The target was the sulfur carrier subunit of molybdopterin synthase from Chloroflexota: MCYTRRMKIYIRYFASLREITGRGEETLDVPEETSIATARTELIARYPGLQPIMQRCISAVNRHYVDAETLLQDGDELVFIPPMGGGVLREDRG

The starting binder was an antibody Fv: VH: QVQLVQSGAEVKKPGSSVKVSCKASGYTFGYYEISWVRQAPGQGLEWMGRIIYIDGDTNYAQKFQGRVTITADKSTSTAYMELSSLRSEDTAVYYCARTSLFYRGDYFETYWGQGTTVTVSS VL: QSVLTQPPSASGTPGQRVTISCSGSSSNIGSHKVNWYQQLPGTAPKLLIYDNNRRPRGVPDRFSGSKSGTSASLAISGLQSEDEADYYCAADDSSLNSDVFGGGIKLTVL

A model of the two together, with the target as the first chain:
Amino acid sequence: MCYTRRMKIYIRYFASLREITGRGEETLDVPEETSIATARTELIARYPGLQPIMQRCISAVNRHYVDAETLLQDGDELVFIPPMGGGVLREDRG
Amino acid sequence: QVQLVQSGAEVKKPGSSVKVSCKASGYTFGYYEISWVRQAPGQGLEWMGRIIYIDGDTNYAQKFQGRVTITADKSTSTAYMELSSLRSEDTAVYYCARTSLFYRGDYFETYWGQGTTVTVSS
Amino acid sequence: QSVLTQPPSASGTPGQRVTISCSGSSSNIGSHKVNWYQQLPGTAPKLLIYDNNRRPRGVPDRFSGSKSGTSASLAISGLQSEDEADYYCAADDSSLNSDVFGGGIKLTVL
């Protein structure tokens, strides 16, 4: 049954997320077709301190900003980008 | 536009150190890395290392591990690369480059400094 | 000596199409995105292609990139005399925990 296959996702933590989790990175083992939204819920369960800030994070997969409904693929690097005084979304777009 | 301005050319003796600066003008807040790349006369590009600006995390090429130190000063929007125990083989043009860690669509940007010539001779 | 292998030179005539190759391994091109840089004589490098095949703003669409397996290619169509430059491929390398460059290829426009 293909829904029981699992994959590895690489999580990277910046700023307050690194402080809350106590690490810069980790590997997450999730079912295939896991969305970013589902991965977020899994991480909040593991690190309850993430809940207040995670709703305000923007998601990026493999350095591209993506929507929370995006399905993850094996080997993806997932980053939740916390708010940083307006700097996070102001990257040289004009 | 973002512009990276590097410090001026240097002439150094073997065994000494050099510290090259890279100042961003027109800088905006965000998630960036600053990389250092050198080019010896008549040769190709060689990656030395990088710093992730917001967290100060560094990563160095194995060849330079123990001799290179990359730092950043957010208050002045300046990154530094210091190379110690200089040898004649370190004679090169040293470039800084700033790259966005995250982007949308076609808004991926990399900016290069003008280069800093470091000559190591006795 | 370069981790990524490029031929040392290539040539073409104005108006022609030229393809520049870059060969790597599973730890770099096989697993990571490829960038291409153009370096005109006496100048700093300039980003030409990122993420295998994307063009930054201001780069003409006659430049295109592709990746297959552990190899990457840069194609230049409608070759112009201004394209005479050195071209470098680059990628992250997980086994070396660093970025790596090709040795560079000097393109001559005849």

Heavy- and light-chain residues carry the prefixes H: and L:, target residues carry none, and numbering is sequential along each chain. No binder was made or assayed, so all structures and outcomes are predictions.

The site comprised a largely hydrophobic patch (F14, A60, V79, I81 and M84), a loop running from R63 to Y65, and the helical residue R18. In the starting model, H:F102 lay between the patch and the loop, H:Y103 paired with the loop's backbone, and H:Y31 rested on F14, I81 and M84.

Round 1 combined H:D55N in CDR-H2 with H:S100P in CDR-H3. The aspartate had lain against F14 and formed a salt bridge with R18, while the serine had no stable contact. Checked in silico, the pair looked like a downgrade. The variant could not be placed reliably on the target. Losing the charge opposite R18 was a plausible cause, but this round could not separate it from the proline's effect.

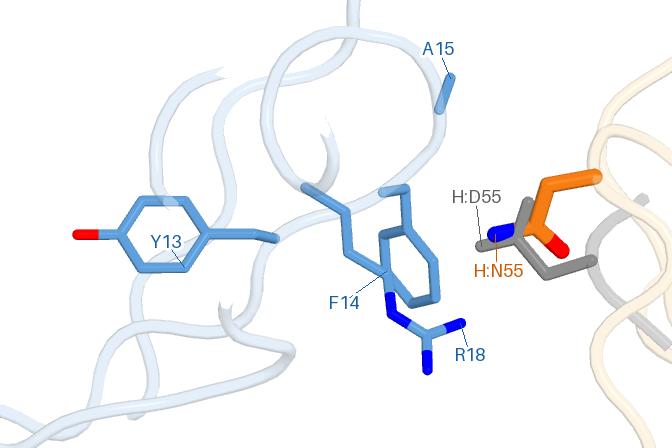
H:D55N near target F14 and R18, with the old side chain gray, the new one orange and target residues blue. The close-ups each come from a single predicted structure, whose polar contacts are dashed; the text goes by what most predictions agree on, which may be fewer bonds.

Round 2 introduced H:F29Y, H:F102L and L:R54K. H:F102 had nestled among F14, A60, R63, Y65, V79 and I81, whereas L:R54 only grazed target H64 and H:F29 made no lasting contact. As a variant of the running best, this was a weaker predicted binder. No dependable pose emerged. Leucine may have underfilled the phenylalanine's pocket, although the other swaps could have contributed.

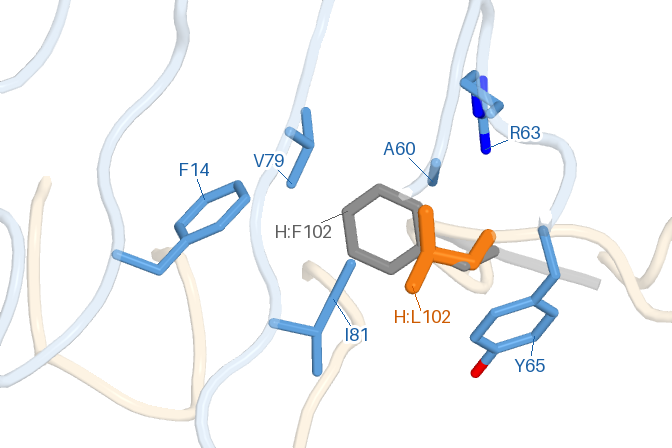
H:F102L among target F14, A60, R63, Y65, V79 and I81.

Round 3 tried H:F108D at a CDR-H3 position with no consistent target contact. The computed annotation was affinity-neutral, and the swap was not kept. The aspartate also stayed clear of the target, but the pose moved. H:I54 settled against F14 and H:R50 left the like-charged R12, while H:Y103 lost hydrogen bonds to target H64 and the Y65 backbone. These changes may have offset one another.

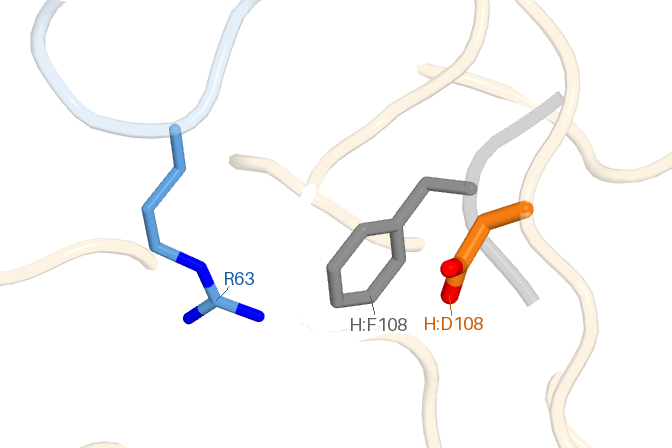
H:F108D shown with target R63.

Round 4 evaluated H:F102P alone, removing the ring seated between F14 and Y65. The resulting binder was predicted to be looser than the running best, and its placement was uncertain. Proline has little of phenylalanine's reach and constrains the backbone, so it probably left the pocket unfilled.

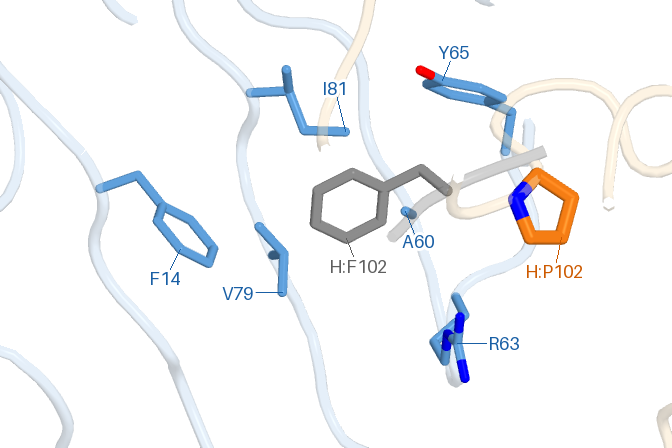
H:F102P laid onto the earlier pose, with target residues including F14, Y65 and I81.

Round 5 made the CDR-H1 swap H:Y27R, at a tyrosine that had not engaged the target. The variant showed better predicted binding and became the running best. The arginine brushed E91, and H:R50 no longer sat close to R12. Attraction to the acidic residue and reduced repulsion elsewhere may both have helped, though the direct contact was slight.

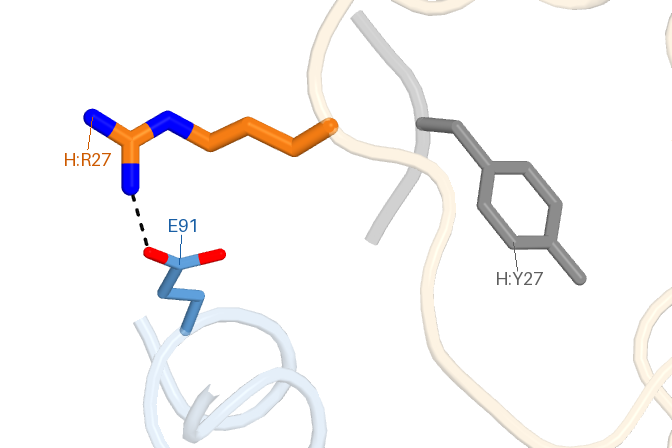
H:Y27R near target E91, with the old binder laid onto the new pose.

Round 6 paired H:I54T with H:F108I. In the running best, H:I54 of CDR-H2 leaned on F14 and M84, and H:F108 just reached R63. In silico, the pair looked like a step down. No binding mode was assigned with confidence. A smaller, polar threonine would be expected to suit the hydrophobic patch less well, but its effect was not isolated.

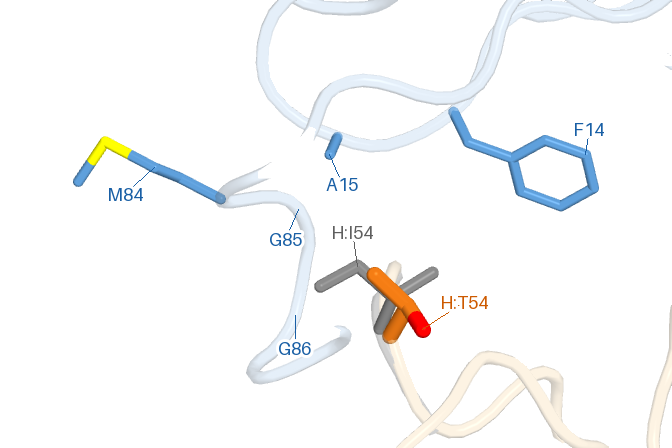
H:I54T beside target F14, A15 and M84.

Round 7 combined H:F29M, H:Y103A and H:R104Y. H:F29 had by then been resting on V88, and H:R104 on Y65. H:Y103 lay against target R63 and H64, with main-chain hydrogen bonds to R63 and Y65. Relative to the running best, the variant was a far weaker binder in the prediction, and it had no reliable pose. Alanine can make the same backbone bonds, so the tyrosine ring may have helped hold them in register, but any of these swaps could have been responsible.

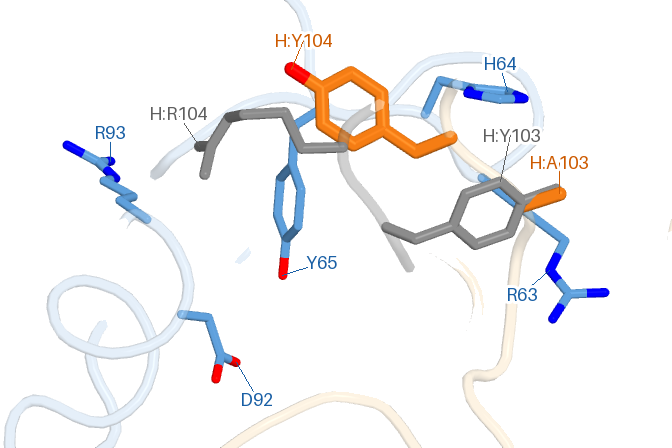
H:Y103A and H:R104Y laid onto the earlier pose, near target R63, H64 and Y65.

Round 8 tried H:F102I, replacing the aromatic contact with the hydrophobic patch, R63 and Y65. The swap was annotated as strongly affinity-reducing in the model, and no convincing complex formed. Together with the proline and leucine variants, this suggested that hydrophobicity was insufficient and that the pocket preferred a large, flat ring.

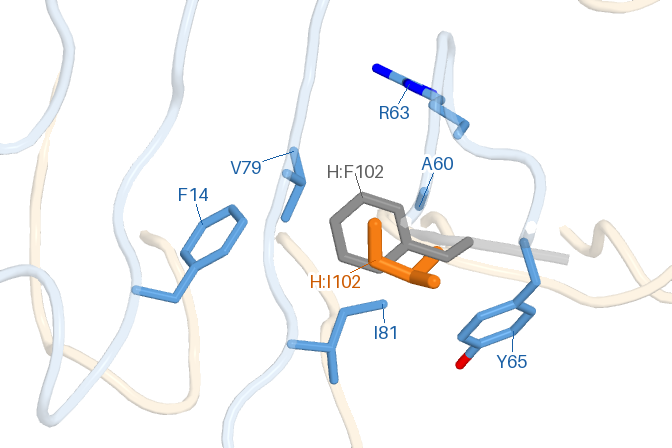
H:F102I among target F14, A60, R63, Y65, V79 and I81.

Round 9 evaluated H:G30A with H:S100P. The CDR-H1 glycine had lightly touched M84, and the serine by this stage made a backbone hydrogen bond to R63. The result was a tighter predicted binder than the running best, and both swaps were carried forward. The contacts were unchanged and did not explain the gain, though both swaps restrict the backbone and may have steadied their loops. Proline's presence in an improved design also pointed toward H:D55N as the likelier liability in round 1.

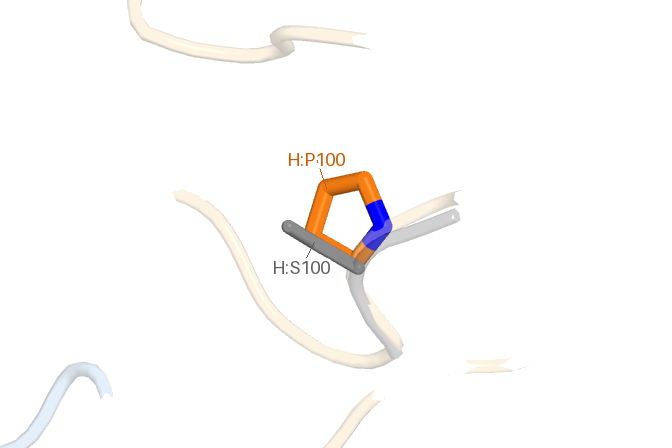
H:S100P, with no target residue near enough to be drawn.

Round 10 introduced H:G105S at a CDR-H3 glycine that had no regular partner on the target. The variant showed better computed binding and was adopted. The serine lay against target H64, suggesting that a small side chain here extended the contact between CDR-H3 and the target loop.

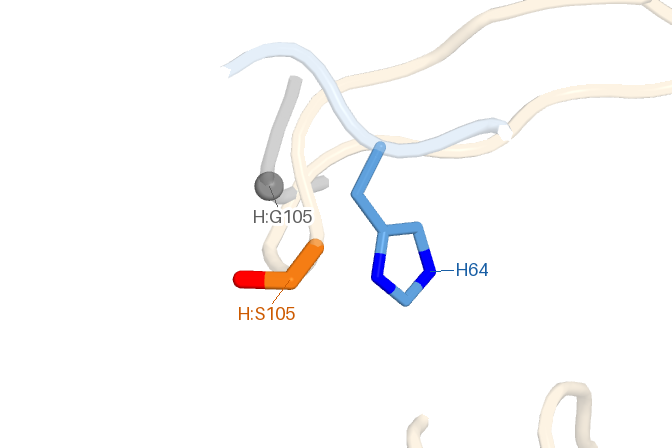
H:G105S beside target H64.

Round 11 tried L:D51T in CDR-L2, where the aspartate had hydrogen-bonded to target H64. Checked computationally, the swap looked like a downgrade. Threonine only skimmed the histidine. Contacts appeared between H:F29 and E91 and between L:K33 and target H64, as did a salt bridge from H:E33 to R63, but they apparently did not repay the lost hydrogen bond.

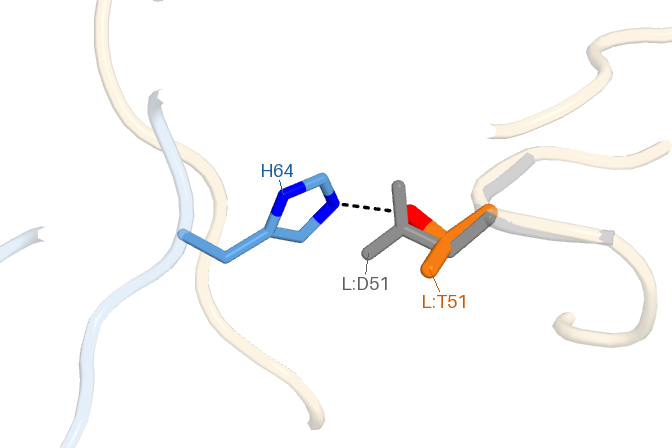
L:D51T beside target H64, with the old binder laid onto the new pose.

Round 12 combined H:Y32F, H:R98H and H:S105T. The tyrosine had hydrogen-bonded to E91, the arginine had marginal contact with that glutamate, and the serine rested on target H64. This variant was modelled as a stronger binder and replaced the running best. Neither H:F32 nor H:H98 held a target contact, and H:T105 only grazed the histidine. The contacts therefore did not account for the improvement, and no single swap could be credited.

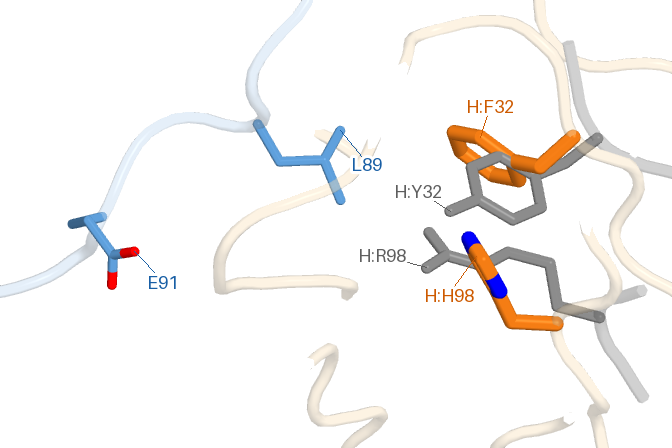
H:Y32F and H:R98H near target L89 and E91.

Round 13 made the swap H:T105D, at the threonine lightly touching target H64. Its predicted annotation was affinity-reducing, even though the aspartate gained a hydrogen bond to that histidine. The cost of desolvating a carboxylate, or of bringing it toward the acidic L:D51, may have outweighed the bond.

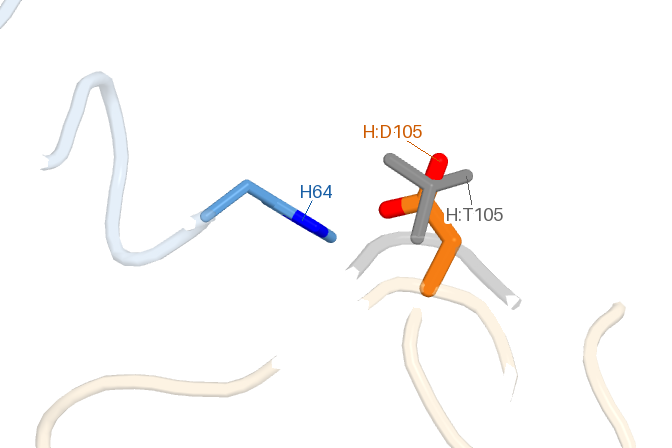
H:T105D beside target H64.

Round 14 evaluated H:R27Y, H:F32Y and H:T105G, all returns to starting residues. Of the outgoing side chains, only the threonine touched the target, faintly, at H64. The resulting binder was computed to be far looser than the running best. None of the restored residues made a stable contact, the pose shifted, and H:R104 came to rest on Y65. The direction agreed with rounds 5 and 10, but the contacts did not explain the size of the loss.

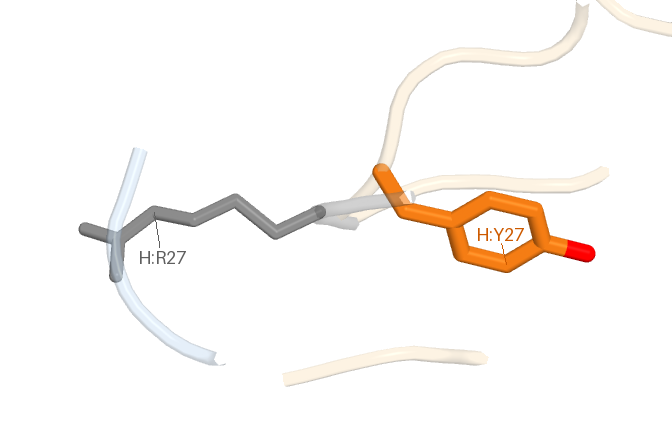
H:R27Y, with the old binder laid onto the new pose and no target residue near enough to be drawn.

Round 15 tried H:L101R in CDR-H3, where the leucine had made a backbone hydrogen bond to R63. The variant showed much poorer predicted binding and could not be positioned with confidence. Arginine probably brought unwelcome bulk and positive charge toward R12 and R63.

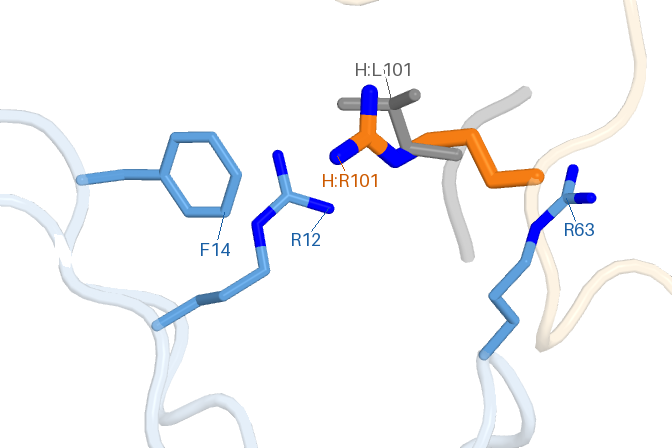
H:L101R laid onto the earlier pose, near target R12, F14 and R63.

The best design overall came from round 12. It carried H:Y27R, H:G30A, H:Y32F, H:R98H, H:S100P and H:G105T with an unchanged light chain, had a confidently modelled interface, and was predicted to bind far better than the start.

Its sequence was: VH: QVQLVQSGAEVKKPGSSVKVSCKASGRTFAYFEISWVRQAPGQGLEWMGRIIYIDGDTNYAQKFQGRVTITADKSTSTAYMELSSLRSEDTAVYYCAHTPLFYRTDYFETYWGQGTTVTVSS VL: QSVLTQPPSASGTPGQRVTISCSGSSSNIGSHKVNWYQQLPGTAPKLLIYDNNRRPRGVPDRFSGSKSGTSASLAISGLQSEDEADYYCAADDSSLNSDVFGGGIKLTVL

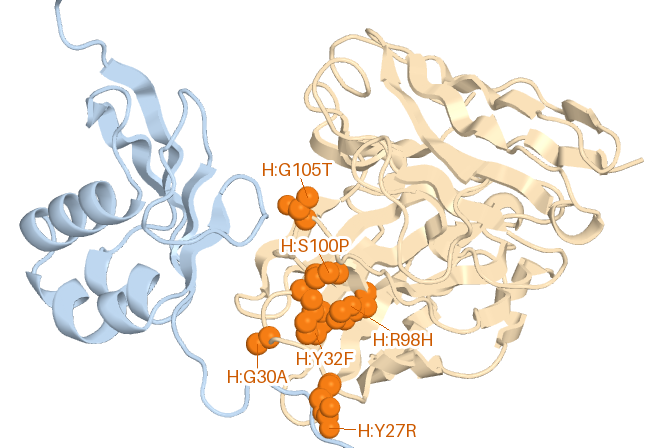
The final complex, with the target pale blue, the binder pale orange and side chains that differ from the start as orange spheres.

The predictions favored an interface built around phenylalanine at H:102, with H:P100, H:L101 and H:Y103 making backbone hydrogen bonds to the loop from R63 to Y65. Aromatic or aliphatic side chains at H:29, H:31 and H:54 covered F14, I81 and M84. Aspartate was preferred at L:51, facing target H64, and probably at H:55, facing R18. The predicted gains came around this core, from arginine at H:27, a small uncharged hydroxyl side chain at H:105 and, only as parts of combinations, H:A30, H:P100, H:F32 and H:H98. The models argued against non-aromatic residues at H:102, arginine at H:101 and aspartate at H:105 and, less certainly, against trimming H:Y103 or making H:54 polar.